Interviewer: The target is a response regulator transcription factor from Pseudomonadota, possibly just one domain of it: MQGDTGPAETGAHEEAPSLLSPREKEVLALITKGFTTVEVARMLDLSHFTVRTFVRRIYSKLEVTSKAEAIYEARTLGLLNS

The starting binder is an antibody Fv: VH: EVQLQQSGPVLVKPGASVKISCKASGYNFTGDAVHWVRQSNGKSLEWIGRIIPVIDLISYKHNFKDKASLTVDKSSSTAYMELHSLTSEDSAVYYCARNRGAYWGQGTTLTVSS VL: QAVVTQESALTTSPGETVTLTCRSSTGADFDTTDINWVQEKPDHLFTGLIAGTSNRFPGVPARFSGSLIGDKAALTITGAQTEDEAIYFCALNFDTLLVFGGGTKLTVL

Backbone model:
Amino acid sequence: MQGDTGPAETGAHEEAPSLLSPREKEVLALITKGFTTVEVARMLDLSHFTVRTFVRRIYSKLEVTSKAEAIYEARTLGLLNS
Amino acid sequence: EVQLQQSGPVLVKPGASVKISCKASGYNFTGDAVHWVRQSNGKSLEWIGRIIPVIDLISYKHNFKDKASLTVDKSSSTAYMELHSLTSEDSAVYYCARNRGAYWGQGTTLTVSS
Amino acid sequence: QAVVTQESALTTSPGETVTLTCRSSTGADFDTTDINWVQEKPDHLFTGLIAGTSNRFPGVPARFSGSLIGDKAALTITGAQTEDEAIYFCALNFDTLLVFGGGTKLTVL
Repeated sequence: MQGDTGPAETGAHEEAPSLLSPREKEVLALITKGFTTVEVARMLDLSHFTVRTFVRRIYSKLEVTSKAEAIYEARTLGLLNS
Repeated sequence: EVQLQQSGPVLVKPGASVKISCKASGYNFTGDAVHWVRQSNGKSLEWIGRIIPVIDLISYKHNFKDKASLTVDKSSSTAYMELHSLTSEDSAVYYCARNRGAYWGQGTTLTVSS
Repeated sequence: QAVVTQESALTTSPGETVTLTCRSSTGADFDTTDINWVQEKPDHLFTGLIAGTSNRFPGVPARFSGSLIGDKAALTITGAQTEDEAIYFCALNFDTLLVFGGGTKLTVL
């Protein structure tokens, strides 16, 4: 999985919010506006499986386990101020 | 039946701007991305950008960021692409595509007189 | 910058199964990169066949299917028909961008 496993930082083993890919940021923005993963899939021309994969990766990078936690962490880290 | 009707062919001088329209009927306009694509003579399809109407989320291919501006009029179910600072290299047929690419407009031929 | 590669031309016969492929030069993470397939018939008639790698649009004949084979996306036509003669483009929905391949001219003799 080259380049498509996300823009992993070189020389570091931690994930940081600044390492969200452009697509991950789009998915996060739609989720925080209240769209379901099915709705996000339709909007972005993605399979539902692919959207769920993005959500899982976003949650892992933000170190959260729920949508409510993800919204809170995104606001705290300034990811919703575009 | 879903239909995408684009505005008619355009002939303009270099340096001009043009606004191409894409009107949808037959489905909920606000839920789907609208993509814009061009095909020049002897070339493959070139993606220009996309807009998600419900939240006006826009993405452009890098080389079109200053060339194209995408907008939507939700009340008329019409998407627009404005092309700026036209040169003869912009002469092409321009397409809108909607509902994840299921439906394509008939194309708008743009000729920039050189 | 990814380049998306397709066969330039393929020839098949009515009733045969043919597979068109689509590959990214830099590789694709197919867990997060969906593939769309579009058909162009004469007079620039474009019709979507598949989005989301394998999801066929309503009204598209069941003989068209999309899949992944190794590092490539694939469009398979099972039992090709003469009306399937067309140019087929794949597009990778890669990050926030859509990248088209060069298209495959399919001839059905």

Where do they meet?

Designer: On the target's helices and the loop around D45. These structures and outcomes are all predictions, with no measured affinities behind them. I mark binder residues HC or LC for heavy or light chain, numbered sequentially along each; unmarked residues are the target's. CDR-H2 covers L30, F35, M43 and L44, and CDR-H3 meets D45. CDR-L1 reaches from S47 to R57, while CDR-L3 lies against P22 and R23.

Interviewer: Is binding preserved in the first candidate, HC R100→T/LC T32→I?

Designer: Preserved and improved, by prediction, so it becomes the parent. HC R100 in CDR-H3 lies against D45 and makes a backbone hydrogen bond to it; threonine only grazes it. In CDR-L1, LC T32 touches T53 and F54, and isoleucine settles on F54. A greasier side chain may suit that ring, but neither mutation is tested alone.

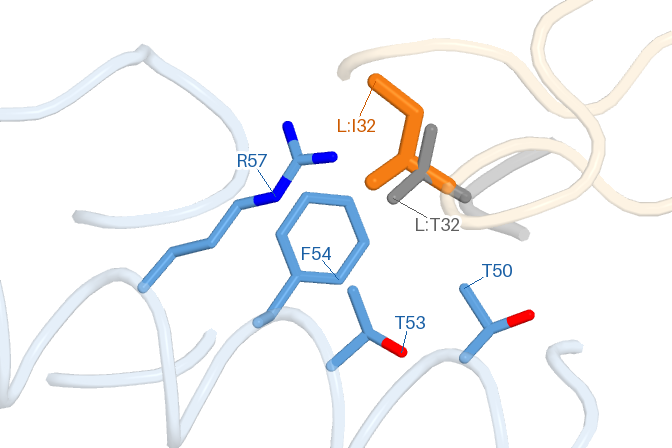
LC T32→I near T50, T53, F54 and R57, with the old side chain gray, the new one orange and target residues blue. Only one of the repeated predictions is pictured each time, with dashes for its possible hydrogen bonds; the text goes by what most predictions agree on, which may be fewer bonds.

Interviewer: Tighter or looser after HC D32→Y/HC A33→G?

Designer: Tighter, as modelled, and this is the new parent. In CDR-H1, HC D32 gives up a salt bridge with R42, and tyrosine rests against that arginine instead. HC A33 hardly reaches M43, whereas glycine forms a backbone-to-backbone hydrogen bond with it. Removing the methyl may let the loop approach more closely, though the credit belongs to the pair.

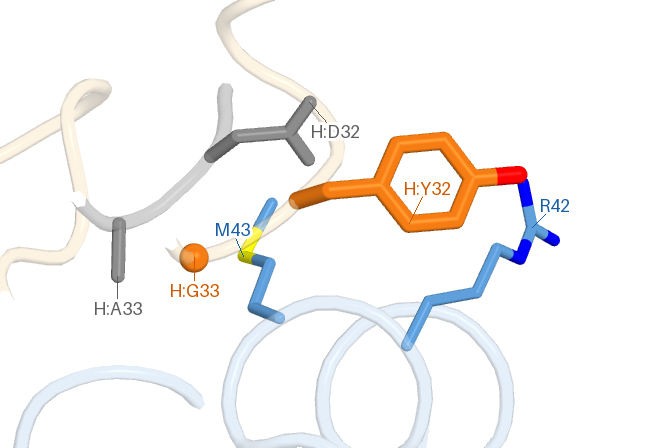
HC D32→Y/HC A33→G beside R42 and M43.

Interviewer: Summarise the consequence of HC V54→E/HC T100→E.

Designer: Reduced predicted binding, so the parent stays. In this parent HC T100 hydrogen-bonds to D45; glutamate loses that and leans on R42. HC E54 in CDR-H2 keeps valine's contacts with F35 and M43. I suspect that acids are unwelcome on a hydrophobic patch or near another acid.

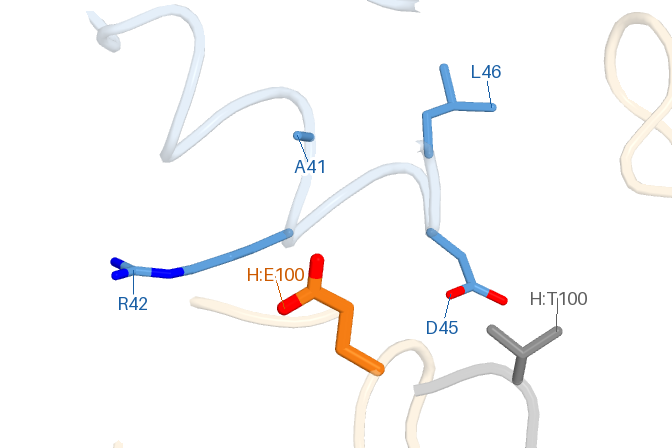
HC T100→E with A41, R42, D45 and L46.

Interviewer: Is HC N99→I/LC D31→L a gain or a loss?

Designer: Seemingly a wash in the predictions, and it isn't kept. Both original residues sit at the fringe. Isoleucine in CDR-H3 now lies against D45, and leucine in CDR-L1 against F49, but the added contact brings no evident benefit.

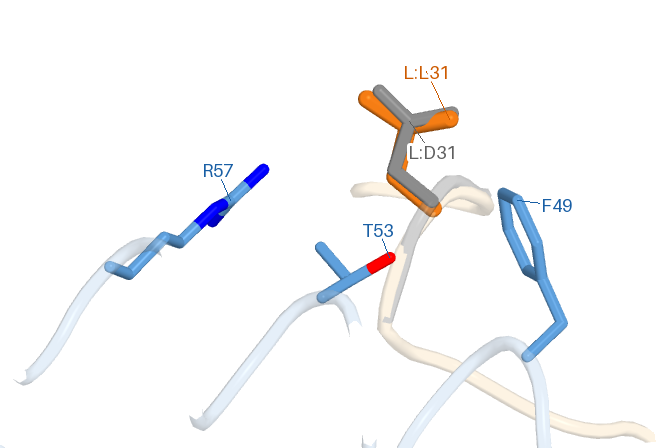
LC D31→L near F49, T53 and R57.

Interviewer: Does binding survive LC D29→G/LC I32→V?

Designer: Yes, it is predicted to be essentially preserved, though the parent remains. LC D29 forms a salt bridge with R57, and LC I32 now touches T53, F54 and R57. Neither smaller replacement holds a steady contact. Those interactions may be dispensable, or offset by new ones, such as a hydrogen bond from HC N99 to D45.

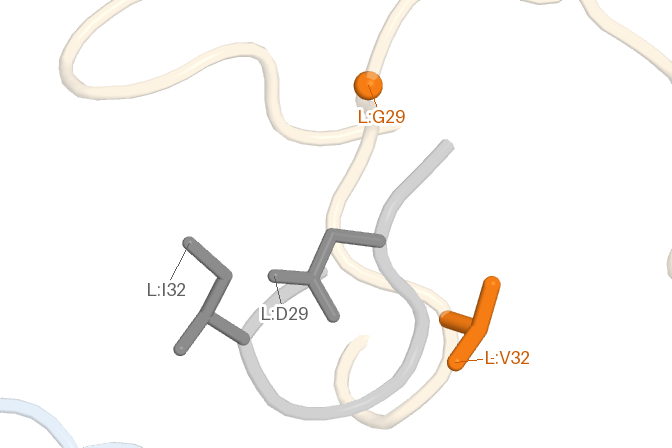
LC D29→G/LC I32→V, with no target residue close enough to draw.

Interviewer: Does HC Y32→P/HC N99→D tighten or loosen it?

Designer: It is expected to be far looser. Proline only brushes R42, where tyrosine lies firmly, and aspartate stays as peripheral as asparagine. Proline may constrain CDR-H1, and the acid may be repelled by D45; I can't separate the two.

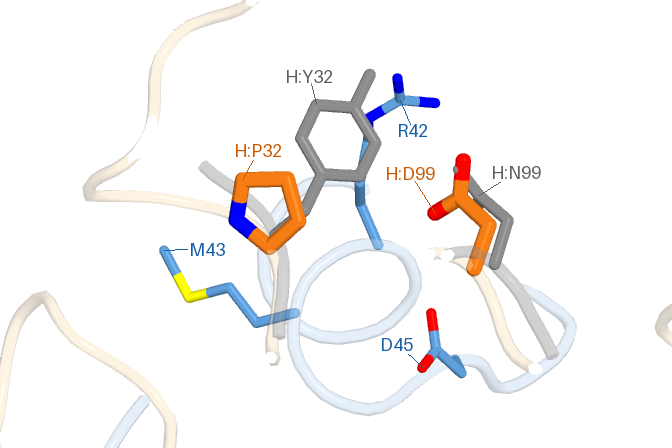
HC Y32→P/HC N99→D near R42, M43 and D45.

Interviewer: What follows from HC L57→H/LC D34→V?

Designer: Weaker computed binding. Histidine in CDR-H2 keeps leucine's contact with E26 and adds a hydrogen bond. But LC D34, in CDR-L1, hydrogen-bonds to the backbone of S47 and the side chains of S47 and T50, while valine can only nestle against L46 and T50. That lost network probably matters, although the bond between HC G33 and M43 also disappears.

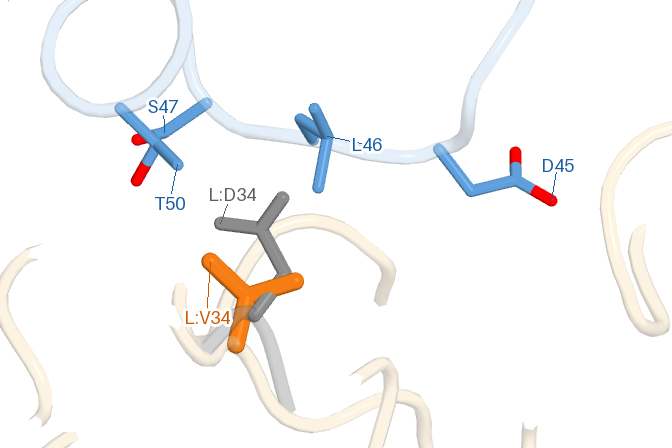
LC D34→V with D45, L46, S47 and T50.

Interviewer: Gain or loss for HC T100→I/LC D34→P?

Designer: A predicted loss. Isoleucine gives up threonine's hydrogen bonds to D45, and proline trades those to S47 and T50 for contact with L46. New bonds from HC N99 and LC D31 apparently don't compensate. This loop of the target seems to want polar partners.

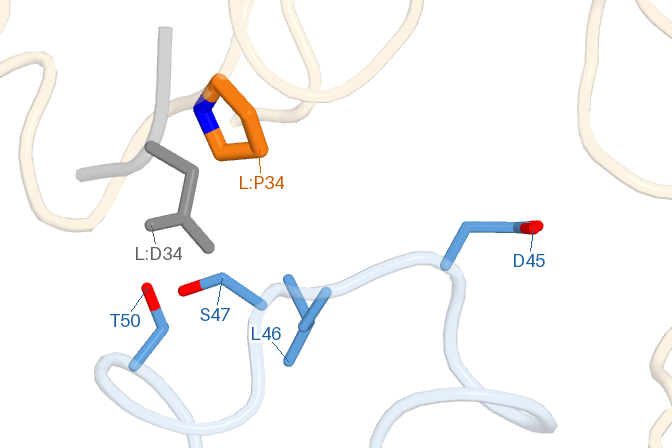
LC D34→P beside D45, L46, S47 and T50.

Interviewer: Is binding maintained with HC I52→V/HC N99→I?

Designer: Essentially, as modelled, and the parent is unchanged. HC I52 in CDR-H2 spans M43 and L44; the shorter valine keeps only M43. HC I99 again rests on D45. The salt bridge from LC D29 to R57 also goes, another hint that it is dispensable.

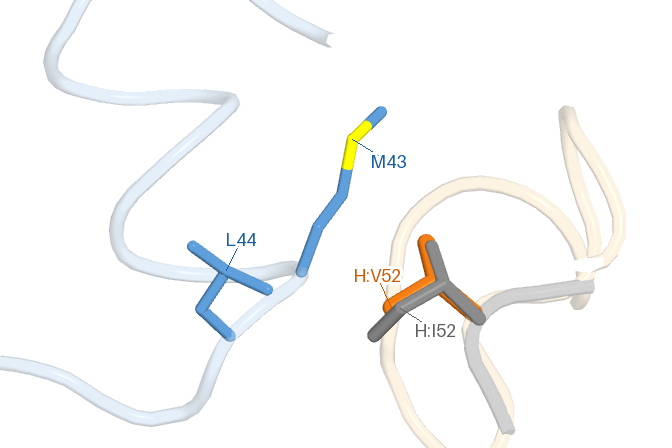
HC I52→V with M43 and L44.

Interviewer: Tighter or looser with HC N99→F/LC T96→D?

Designer: Neither, really, by prediction, so we keep the parent. Phenylalanine lies against D45, which asparagine scarcely reaches. LC T96 in CDR-L3 touches P22, R23 and E26; aspartate retains P22 but brings its charge near E26. New hydrogen bonds, from HC T100 to the R42 backbone and LC N93 to R23, may offset that repulsion.

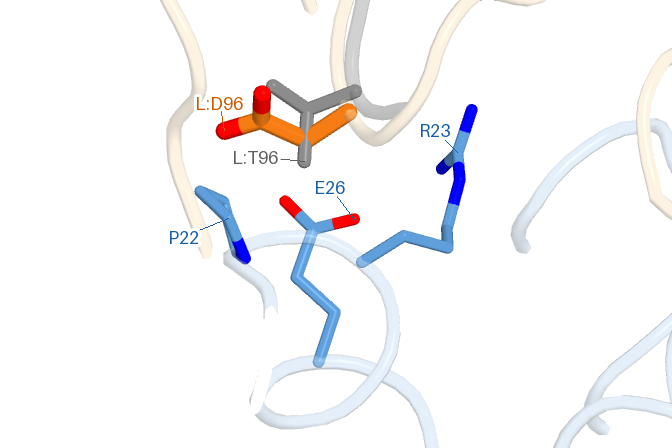
LC T96→D near P22, R23 and E26.

Interviewer: Sum up HC L57→D/LC D34→E.

Designer: Greatly reduced predicted binding. The candidate has no reliable docking position, so I can't describe new contacts. In the parent's arrangement, HC D57 would put an acid against E26, and glutamate may be too long for the bonds LC D34 makes to S47 and T50.

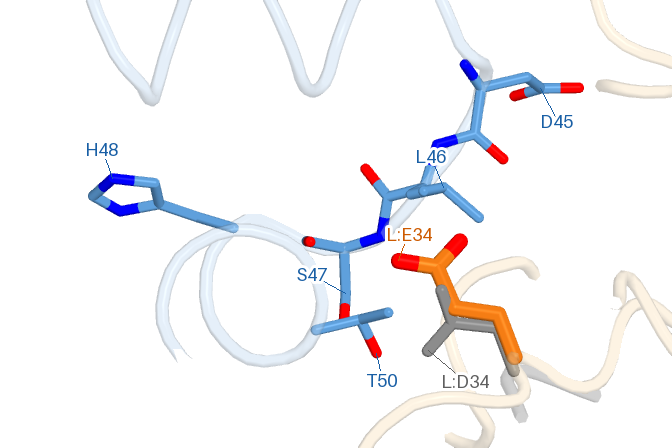
LC D34→E laid onto the parent's pose, with D45, L46, S47, H48 and T50.

Interviewer: Does HC T30→V/HC G31→I come out ahead or behind?

Designer: Behind, in the predictions. Both original CDR-H1 residues skim the target near M43. Valine loses touch, while isoleucine presses on R42. HC G33 loses its bond to M43 and HC I52 leaves L44, suggesting that the added bulk disturbs the loop's close fit.

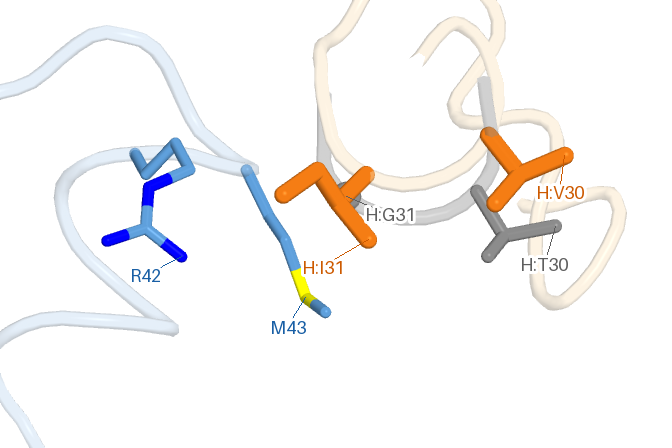
HC T30→V/HC G31→I near R42 and M43.

Interviewer: Is binding preserved after HC G33→D/LC D31→F?

Designer: No, it is predicted to fall sharply, and the complex can't be placed with confidence. Aspartate may crowd the spot where HC G33 bonds to the M43 backbone. LC D31 only skirts F49 and its neighbours, and leucine there seems tolerated, but the larger phenylalanine could also contribute.

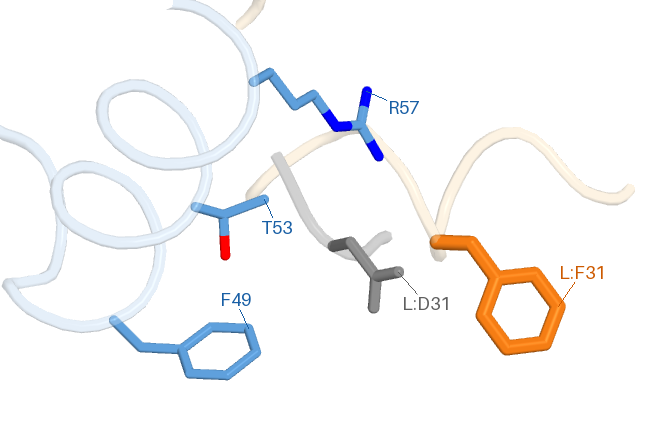
LC D31→F laid onto the parent's pose, near F49, T53 and R57.

Interviewer: Tighter or looser after HC Y32→R/LC D29→N?

Designer: Looser, as computed. Arginine lies against R42 as tyrosine does, but puts two positive charges together. Asparagine drops the salt bridge to R57. Since other candidates lose that bridge without evident cost, I suspect the repulsion more.

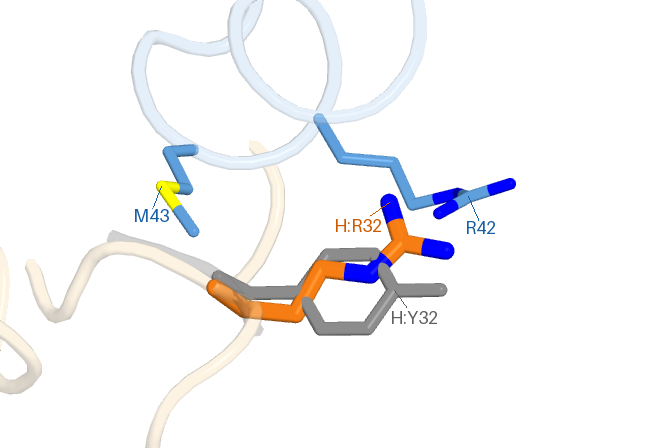
HC Y32→R beside R42 and M43.

Interviewer: What is the consequence of HC V54→Y/LC N93→G?

Designer: Reduced binding is predicted. Tyrosine keeps valine's contact with F35 but loses M43, and glycine in CDR-L3 gives up asparagine's contact with L46. The bond between HC G33 and M43 goes too, so the ring may be too large for this patch.

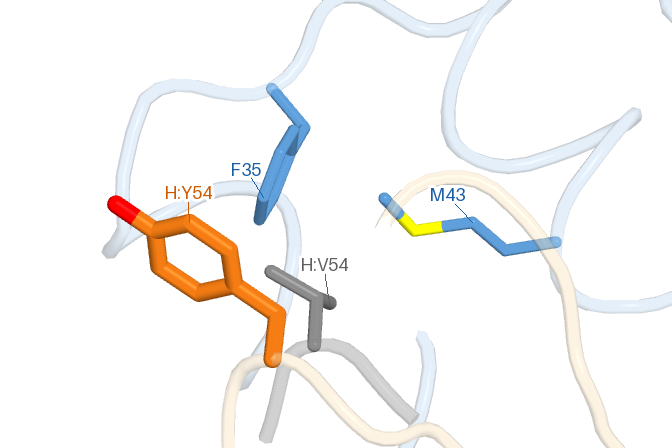
HC V54→Y with F35 and M43.

Interviewer: Is LC I32→L/LC T96→M a gain or a loss?

Designer: A large predicted loss. Leucine keeps isoleucine's contacts with T53 and R57 but leaves F54. Methionine abandons P22 and E26, keeps R23, and reaches L44, L46 and F54. The binder shifts and LC D95 comes off P22, so the longer side chain may find its hydrophobic partners at the expense of the overall fit.

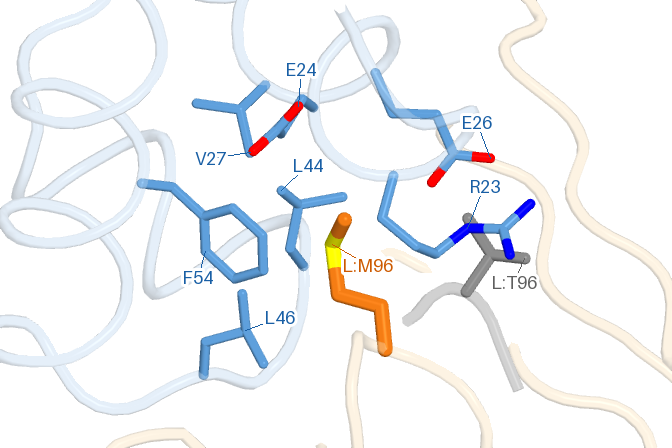
LC T96→M among R23, E26, L44, L46 and F54.

Interviewer: Does binding hold with HC I52→V/HC V54→S?

Designer: No, it is modelled as weaker. HC V52 again keeps M43 and loses L44, while serine only grazes F35 and M43. Because HC I52→V appears in a neutral candidate, the likelier cause is serine, which leaves that hydrophobic patch poorly covered.

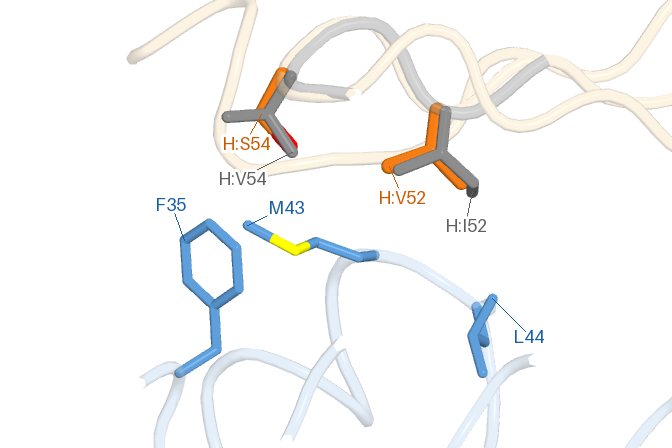
HC I52→V/HC V54→S near F35, M43 and L44.

Interviewer: And HC Y32→T/LC D29→G, tighter or looser?

Designer: Far looser, by prediction. Threonine still touches R42, but with much less surface to offer than tyrosine. Glycine loses the R57 salt bridge, and LC I32 leaves T53 and F54. LC D29→G is tolerated in another pairing, which points toward the missing aromatic ring.

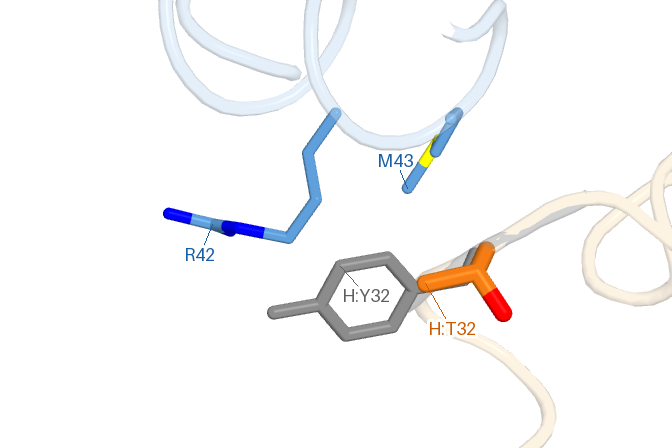
HC Y32→T beside R42 and M43.

Interviewer: Which design is best overall?

Designer: The second candidate, carrying HC D32→Y/HC A33→G/HC R100→T/LC T32→I. It is predicted to bind far better than the start, with moderate confidence in the interface: VH: EVQLQQSGPVLVKPGASVKISCKASGYNFTGYGVHWVRQSNGKSLEWIGRIIPVIDLISYKHNFKDKASLTVDKSSSTAYMELHSLTSEDSAVYYCARNTGAYWGQGTTLTVSS VL: QAVVTQESALTTSPGETVTLTCRSSTGADFDITDINWVQEKPDHLFTGLIAGTSNRFPGVPARFSGSLIGDKAALTITGAQTEDEAIYFCALNFDTLLVFGGGTKLTVL

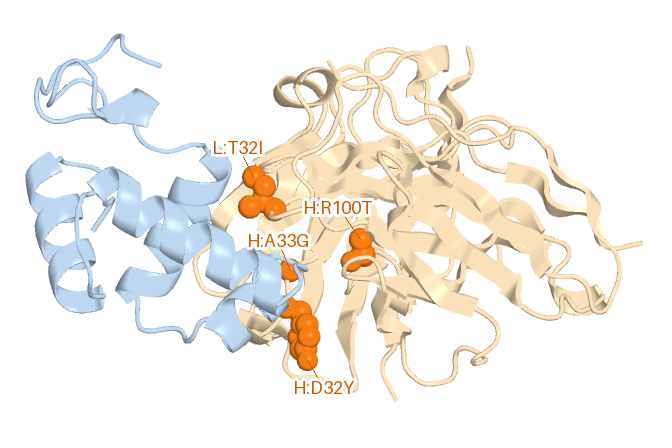
The final complex, with the target pale blue, the binder pale orange and side chains that differ from the start as orange spheres.

Interviewer: So what does this target want from a binder?

Designer: The predictions favor a close fit around R42 and M43: tyrosine at HC 32 against the arginine, and glycine at HC 33 for backbone hydrogen bonding. They favor aliphatic side chains in CDR-H2, especially a compact valine at HC 54 over F35 and M43. The D45 loop and T50 appear to want short polar partners, threonine at HC 100 and aspartate at LC 34. Isoleucine at LC 32 and a small residue at LC 96 suit the modelled pose, and the best design retains the salt bridge from HC R50 to E26 and the backbone bonds between LC D95 and R23.

Hydrophobic residues at HC 99 seem to add little, and the R57 salt bridge looks optional. The predictions argue against extra bulk at HC 31, HC 33 or HC 54, a positive charge facing R42, acids at HC 54, HC 57 or HC 100, and replacing LC D34. Since every candidate pairs two mutations, each single-position preference remains an inference.